# Fitting an antibody Fv to an ArsR family regulator

The target is a bacterial transcriptional regulator of the ArsR family, possibly just one domain of it. The site in question spans helical segments, the loops beside them and neighbouring strands.

Target sequence: MMDRSQVEKISKALADETRLMIFEAISGKAEMNCGEIVELRGITPATVSHHLKILQEAGLIECHRSGQFVYSSALRNTIKEYTRALSRMARGGKSSSSRRVSMRGH

Starting Fv: VH: DVQLVESGGGLVQPGGSRKLSCAASGFTFSSYAMHWVRQAPEMGLEWVAYILTNGRAIYYGDTVKGRFTISRDNPKNTLFLQMTSLRSEDTAMYYCARPNSEGASVLGYMEYWGQGTSVTVSS VL: NIMLTQSPSSLAVSAGERVTMSCKSTQSLLLIFFEINVLAWYQQKPGQSPKLLIYWASNRESGVPDRFTGSGSGTDFTLTINSVQPEDLAVYYCHQQYGEMTFGGGTKLEIK

Predicted complex (target, then binder):
Amino acid sequence: MMDRSQVEKISKALADETRLMIFEAISGKAEMNCGEIVELRGITPATVSHHLKILQEAGLIECHRSGQFVYSSALRNTIKEYTRALSRMARGGKSSSSRRVSMRGH
Amino acid sequence: DVQLVESGGGLVQPGGSRKLSCAASGFTFSSYAMHWVRQAPEMGLEWVAYILTNGRAIYYGDTVKGRFTISRDNPKNTLFLQMTSLRSEDTAMYYCARPNSEGASVLGYMEYWGQGTSVTVSS
Amino acid sequence: NIMLTQSPSSLAVSAGERVTMSCKSTQSLLLIFFEINVLAWYQQKPGQSPKLLIYWASNRESGVPDRFTGSGSGTDFTLTINSVQPEDLAVYYCHQQYGEMTFGGGTKLEIK
Repeated sequence: MMDRSQVEKISKALADETRLMIFEAISGKAEMNCGEIVELRGITPATVSHHLKILQEAGLIECHRSGQFVYSSALRNTIKEYTRALSRMARGGKSSSSRRVSMRGH
Repeated sequence: DVQLVESGGGLVQPGGSRKLSCAASGFTFSSYAMHWVRQAPEMGLEWVAYILTNGRAIYYGDTVKGRFTISRDNPKNTLFLQMTSLRSEDTAMYYCARPNSEGASVLGYMEYWGQGTSVTVSS
Repeated sequence: NIMLTQSPSSLAVSAGERVTMSCKSTQSLLLIFFEINVLAWYQQKPGQSPKLLIYWASNRESGVPDRFTGSGSGTDFTLTINSVQPEDLAVYYCHQQYGEMTFGGGTKLEIK
């Protein structure tokens, strides 16, 4: 179960338009190299490196080396746990199973 | 089998214009960002311009900003450098170069270079 | 812009000698996330276009003899030729792609 400290860390990591778009782009692929991120945003390798570091430290992505390049991929369980934690906070800690008759949208 | 062939150089008067071409073959041109690099006689290398695969995010060196325009015609496998307001300091050999990897080569290097085309700006 | 300062500007050595040349950057070229120094070395022989020797500070390009060695990290980089051959007569340039691309001023190597 994700604690409040981790929720805050992820919230801070996603509180940037460029980082949100980078995370979305990485999540749409199995892997994404640094060149693809630069093409997407037209930003320098230094700026890409900075944003990826923040996403990695928040546990939202991981990196690995393949050939001569380093690739990033999304850690999808982290974002699932984060959204679940936010939903629980919004319901005052109530179980999601109690939603049966009240049916909230998606 | 990668080939880059520059053309369009020659003698130009100060204040004049000239358009350089770089014909590419042996690879999928539209998949690579491209560079122009120049070298004045008996001088070092100077980066001139950089263009992404789709013609977006064009970057220029400080000495040519506002006077030079990089462009590409992907169906024709051709890179261009439109030069205007030419000065004697623009006298150089102009090279086109391709990175080692597809897309924006942020972690790559200029692996293939053409033979260059010479531009002389002289009154 | 990131400036690259190469030294010495020129040197002359006898065939078989060991040569080192320096490239210093006004700021670190290390991409922290990737742990890669975005610095390359190019060789330009008289009358020829530049050729890539070393990328990412220390990786030799295919077909480059192993007498060429790149080293260094951050702001300080070195190209070493470990037994110079007559065909190594050239100007050597460092180049960075960390930010907006720049070249060093070059080191001219002559063979006595």

All structures and binding effects here came from computer prediction, not laboratory measurement. Numbering is sequential along each chain, and residues without a heavy-chain or light-chain label belong to the target. The starting Fv, which the model could not place confidently, was the first working design.

## Design 1

Heavy-chain N54R with light-chain L31R, Y55M and Y98T was expected to give a weaker binder. Neither version had a dependable pose, so contacts could not explain the drop. The starting Fv stayed.

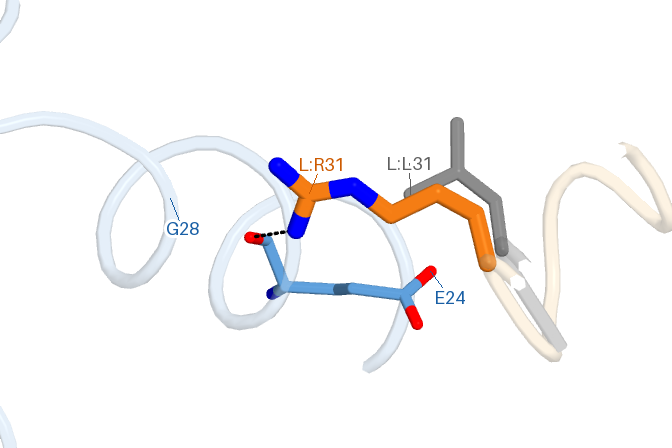
Light-chain L31R with target E24 and G28, the old binder overlaid on the new pose (old side chain gray, new orange, target blue). Dashes in these pictures mark polar contacts in a single prediction; a bond that most other predictions lack is treated as absent in the text.

## Design 2

With heavy-chain S101F, the modelled interaction got stronger. A defined pose emerged, with the new CDR-H3 ring resting against Q68 and F69. Phenylalanine offers a broad nonpolar face that serine lacks, which probably helped seat the loop. This became the working design.

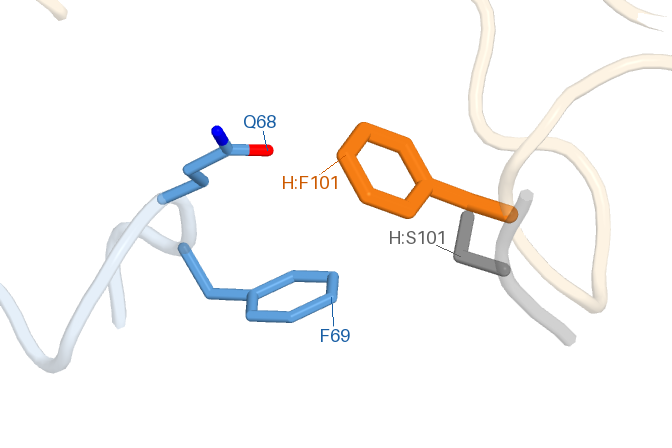
Heavy-chain S101F with target Q68 and F69.

## Design 3

Light-chain W56F was predicted to be severely damaging. The CDR-L2 tryptophan had leaned on Q68, and without it the pose became uncertain. Being aromatic was apparently not enough: the larger indole may have been needed to reach Q68. The tryptophan stayed.

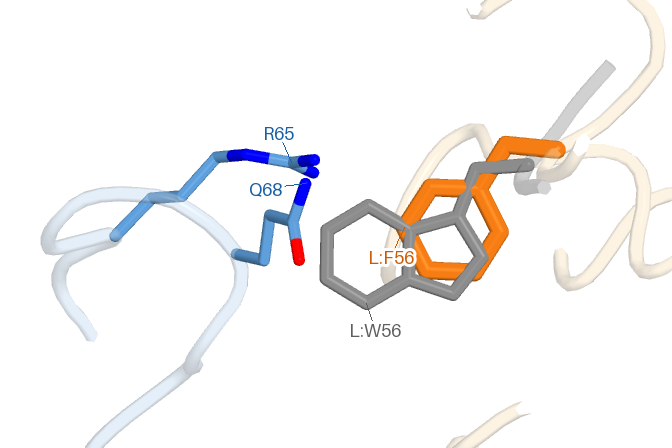
Light-chain W56F with target R65 and Q68.

## Design 4

Heavy-chain T53R and A104G, together with light-chain Y98H and G99D, were predicted to be advantageous. Heavy-chain R53 replaced a hydrogen bond to E39 with a salt bridge, a natural match for an acidic side chain. Heavy-chain A104 had packed against V38 and E39 and bonded to E39 through its backbone; the glycine's backbone bonded to N33 instead.

Light-chain H98 preserved the packing and backbone bond with A46, while light-chain D99 brushed T44 and A46. Heavy-chain F101 left F69, and light-chain Y55 lost a bond to Q68. No swap could be credited alone, and all four entered the working design.

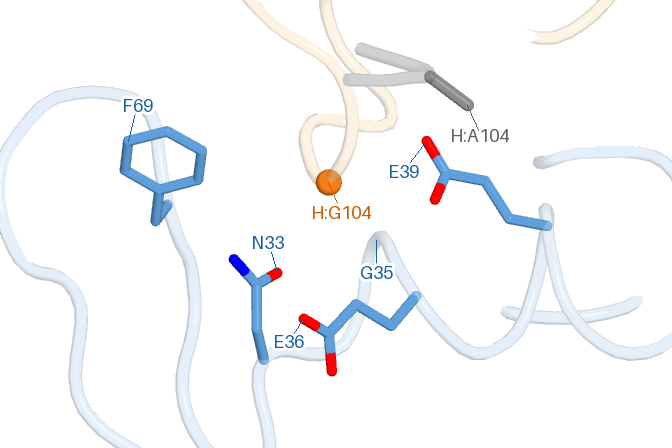
Heavy-chain A104G with target N33, G35, E36, E39 and F69, the old binder overlaid on the new pose.

## Design 5

The modelled interaction got much weaker with heavy-chain R56D, E102S and V106W plus light-chain F34S, and no reliable pose remained. Light-chain F34 had covered C34, S49 and V70, too much surface for serine. Heavy-chain V106 had fitted against G35 and V38, where tryptophan might crowd. Heavy-chain R56 had bonded to the E39 backbone, and aspartate there risked repelling that glutamate. Any of these could have contributed; the set was dropped.

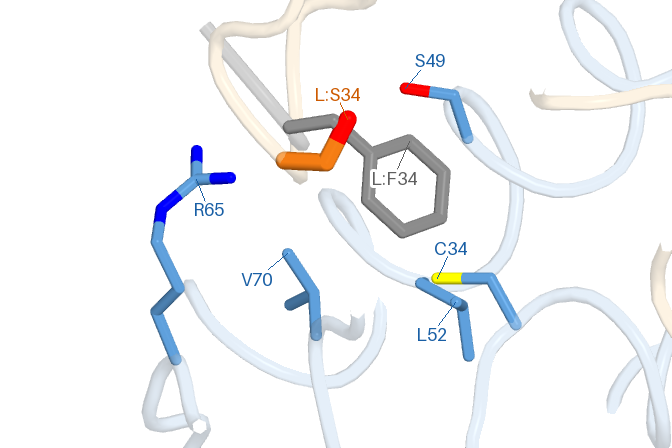
Light-chain F34S with target C34, S49, L52, R65 and V70.

## Design 6

Light-chain I36Q was predicted to be tolerated, with essentially no change. Isoleucine had packed against R65, whereas glutamine only grazed it, suggesting that this contact mattered little. The working design kept isoleucine.

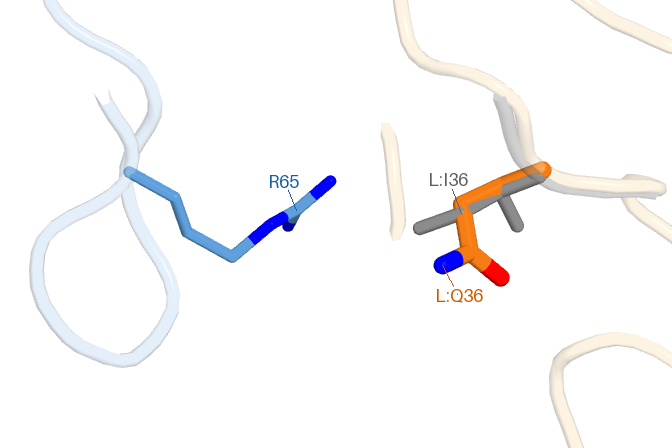
Light-chain I36Q with target R65.

## Design 7

Combining heavy-chain R53N and R56W with light-chain I32Q and F33T gave what was expected to be a far weaker binder. The model could no longer place it with confidence. Light-chain F33 had nestled among S49, L52, K53, Q56, I61 and C63, a patch threonine could hardly fill, and light-chain I32 had lain against K53. Both heavy-chain arginines that engaged E39 were also gone, so blame could not be divided. Nothing was kept.

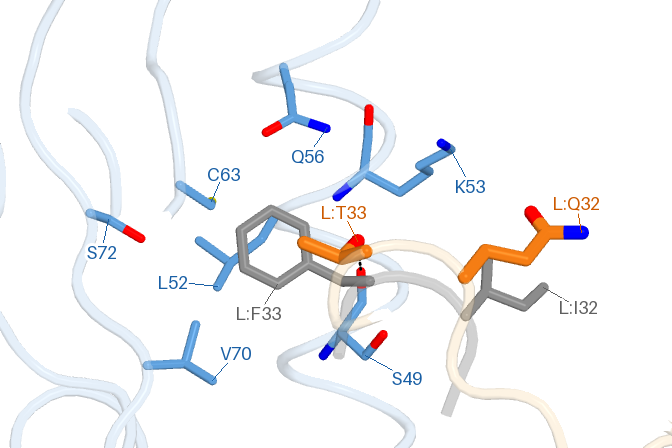
Light-chain F33T and I32Q with target S49, L52, K53, Q56, C63, V70 and S72.

## Design 8

Heavy-chain F101Y and light-chain L31W, E35I and D99F were together predicted to be highly damaging. Again the pose was unresolved. Light-chain L31 had sat against P45, A46 and S49, perhaps too snugly for tryptophan, while heavy-chain F101 had rested on Q68. The other two positions had made only glancing contacts. The swaps were discarded.

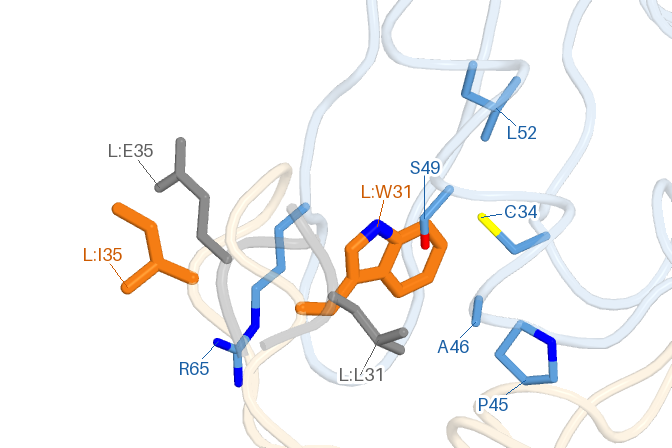
Light-chain L31W and E35I with target C34, P45, A46, S49, L52 and R65.

## Design 9

After heavy-chain Y50W and A57V with light-chain I32E and E100P, the Fv was expected to be a stronger binder. Heavy-chain W50 reached P45, which the tyrosine had not steadily touched; aromatic rings often pack well on proline. Heavy-chain V57 skimmed G42, and light-chain P100 made no lasting contact. Light-chain E32 retained the backbone bond to S49 and packing on K53, although its charge lay near that of E57.

Elsewhere, heavy-chain L52 took over V38 from heavy-chain V106, which gained a backbone-to-backbone bond with Q68. Heavy-chain S105 also met Q68, while light-chain H98 lost its bond to A46. The whole set was carried into the working design, with individual contributions unknown.

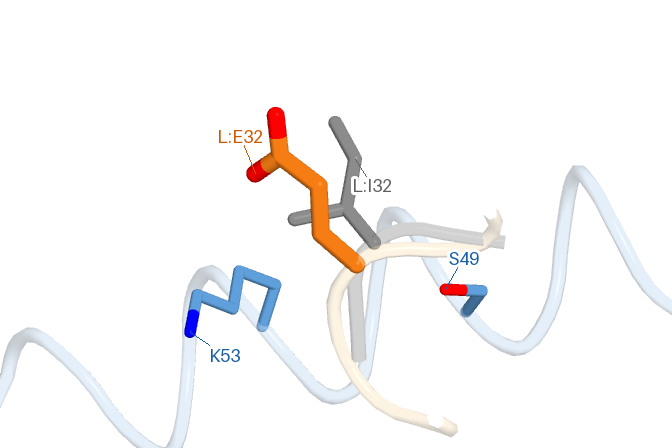
Light-chain I32E with target S49 and K53.

## Design 10

Heavy-chain V57L and F101N with light-chain E32D and H98Y made the modelled interaction much weaker. Heavy-chain N101 scarcely reached Q68, and the shorter light-chain D32 lost the S49 bond and most contact with K53. Packing by heavy-chain W50, L52 and S105 also diminished. These losses apparently outweighed gains that included heavy-chain L57 on G42 and a restored bond from light-chain Y98 to A46. None was retained.

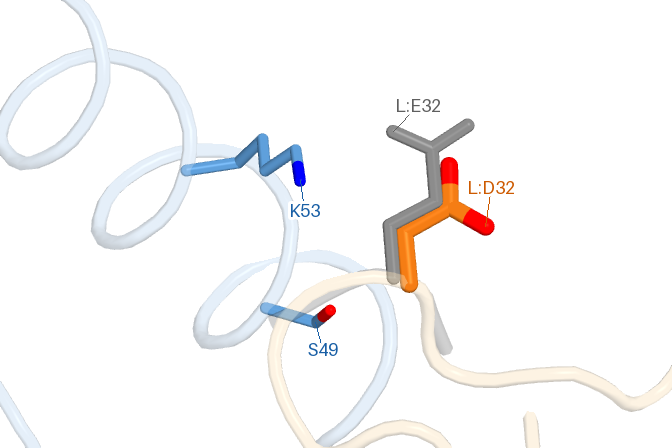
Light-chain E32D with target S49 and K53.

## Design 11

Heavy-chain L52G was predicted to be damaging. Leucine had covered V38 and E39, but glycine barely met E39. The pose shifted, adding contacts around E39, G42 and I43 while heavy-chain W50, G104 and S105 lost theirs with P45, N33 and Q68, respectively. Leucine's bulk probably helped position the Fv, and it stayed.

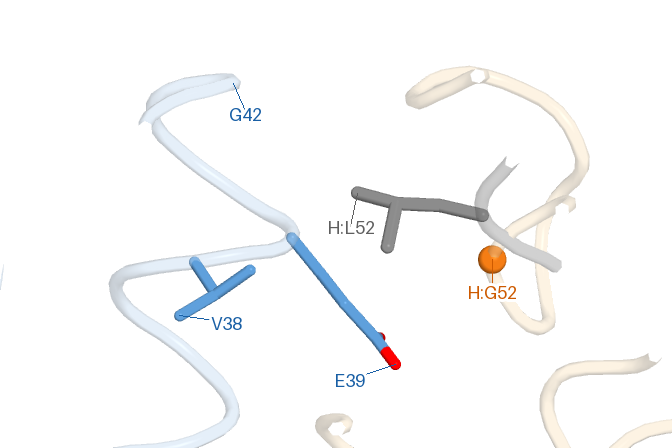
Heavy-chain L52G with target V38, E39 and G42.

## Design 12

With light-chain F33W alone, the Fv was expected to be a much weaker binder. Tryptophan kept most of phenylalanine's neighbours, trading I61 for V70 and S72. However, the backbone bonds from light-chain positions 32 and 33 to S49 both disappeared, and light-chain F34 left V48. The larger ring seemingly pushed CDR-L1 out of position, so phenylalanine was kept.

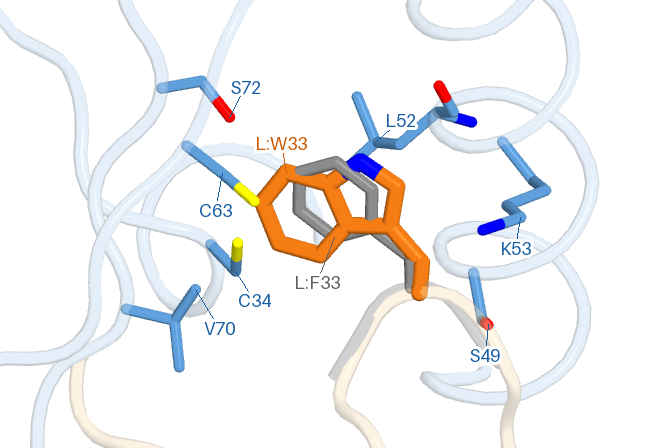
Light-chain F33W with target C34, S49, L52, K53, C63, V70 and S72.

## Design 13

Heavy-chain L52R and F101M with light-chain L31M and E32Y were predicted to be very damaging. The Fv docked differently: heavy-chain R52 formed a salt bridge with E39 and bonded to the G35 backbone, but heavy-chain M101 lost Q68. Light-chain positions 31 and 32 abandoned the helix around S49 for E24. The new polar contacts apparently could not replace the old fit, and the working design stood.

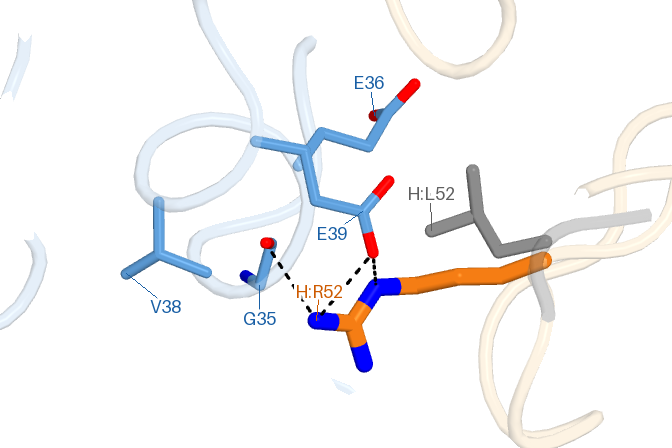
Heavy-chain L52R with target G35, E36, V38 and E39, the old binder overlaid on the new pose.

## Design 14

A far weaker modelled interaction followed heavy-chain I58Q, G104H and S105W plus light-chain F34Y. Heavy-chain Q58 lost G42 and T44. Heavy-chain H104 gave up backbone bonds to N33 and E39, and heavy-chain W105 lost Q68 and F69, suggesting that this turn had little room for bulk. Light-chain Y34 kept the ring's contacts apart from V48. All four were set aside.

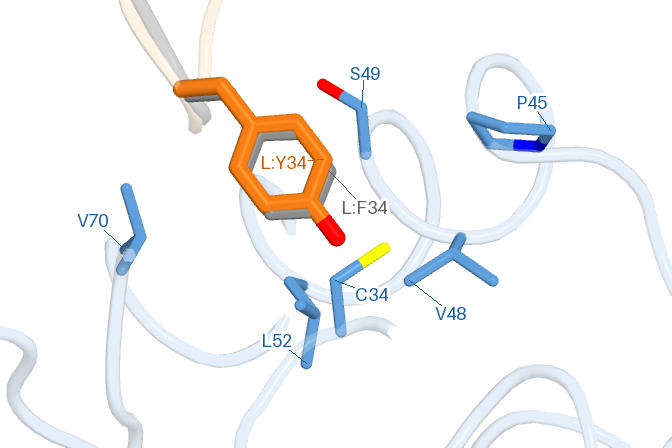
Light-chain F34Y with target C34, P45, V48, S49, L52 and V70.

## Design 15

Heavy-chain V57S, I58T and F101S, alongside light-chain I36A, were expected to yield a weaker binder. The smaller, polar residues at heavy-chain 57 and 58 let go of the G42–T44 loop. As the pose shifted, heavy-chain S101 touched F69 instead of Q68, while light-chain A36 still only brushed R65. Reduced nonpolar packing was a plausible cause, and the swaps were dropped.

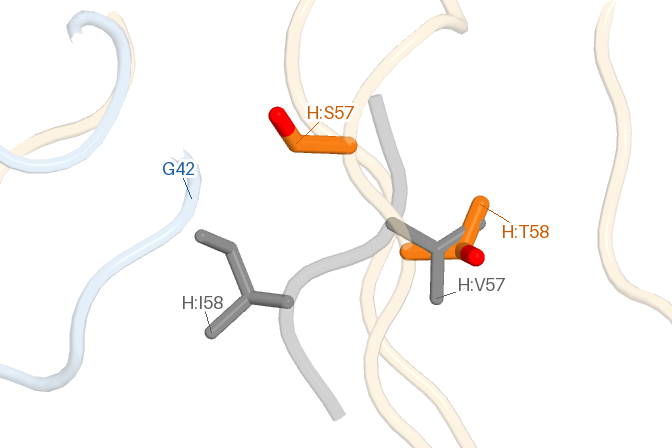
Heavy-chain I58T and V57S with target G42, the old binder overlaid on the new pose.

## Design 16

The modelled interaction weakened sharply with heavy-chain L52V, I58M and V106T plus light-chain L31F. Heavy-chain V52 kept E39 but missed V38, and heavy-chain M58 lost G42 and T44. Heavy-chain T106, similar to valine in shape but polar, lost the Q68 bond and packing on Q68, F69 and V70. Light-chain F31 retained leucine's partners, hinting that the trouble lay elsewhere. The working design was unchanged.

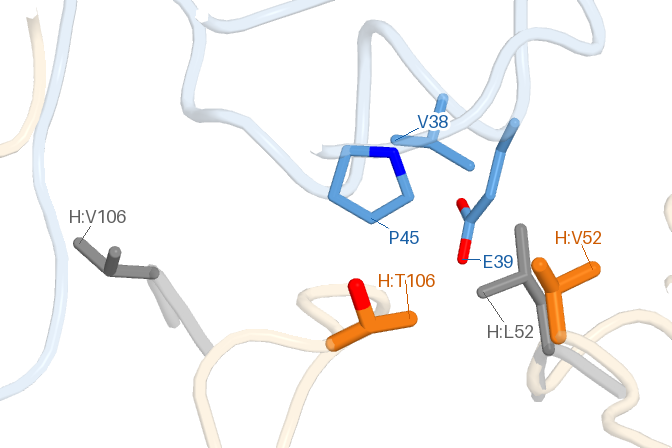
Heavy-chain V106T and L52V with target V38, E39 and P45, the old binder overlaid on the new pose.

## What this target wants

Design 9 was the best overall, carrying heavy-chain Y50W, T53R, A57V, S101F and A104G and light-chain I32E, Y98H, G99D and E100P. It was expected to be a far stronger binder than the start, though confidence in its interface was only moderate.

Final Fv: VH: DVQLVESGGGLVQPGGSRKLSCAASGFTFSSYAMHWVRQAPEMGLEWVAWILRNGRVIYYGDTVKGRFTISRDNPKNTLFLQMTSLRSEDTAMYYCARPNFEGGSVLGYMEYWGQGTSVTVSS VL: NIMLTQSPSSLAVSAGERVTMSCKSTQSLLLEFFEINVLAWYQQKPGQSPKLLIYWASNRESGVPDRFTGSGSGTDFTLTINSVQPEDLAVYYCHQQHDPMTFGGGTKLEIK

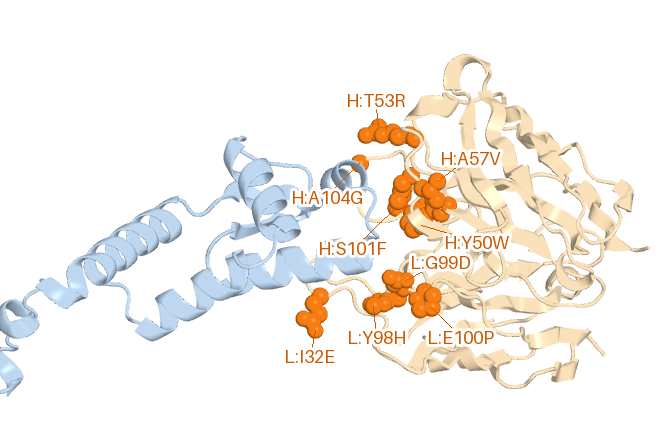
The final complex, with the target pale blue, the binder pale orange and side chains that differ from the start as orange spheres.

The predictions favored well-fitted nonpolar side chains. Single swaps gave the clearest evidence: phenylalanine at light-chain 33 for the patch around L52, tryptophan at light-chain 56 and phenylalanine at heavy-chain 101 beside Q68, and leucine at heavy-chain 52 over V38 and E39.

Grouped swaps and contacts more tentatively supported heavy-chain R53 opposite E39, W50 on P45, I58 on G42 and T44, and a compact G104, S105 and V106 in CDR-H3. They also supported light-chain L31 along the S49 helix and F34 against C34 and V70.

The predictions argued against enlarging light-chain F33, shrinking light-chain W56 or stripping heavy-chain L52 of its side chain. Designs that lost the CDR-L1 backbone bonds to S49 or added bulk to the CDR-H3 turn also fared poorly, even when they gained contacts elsewhere.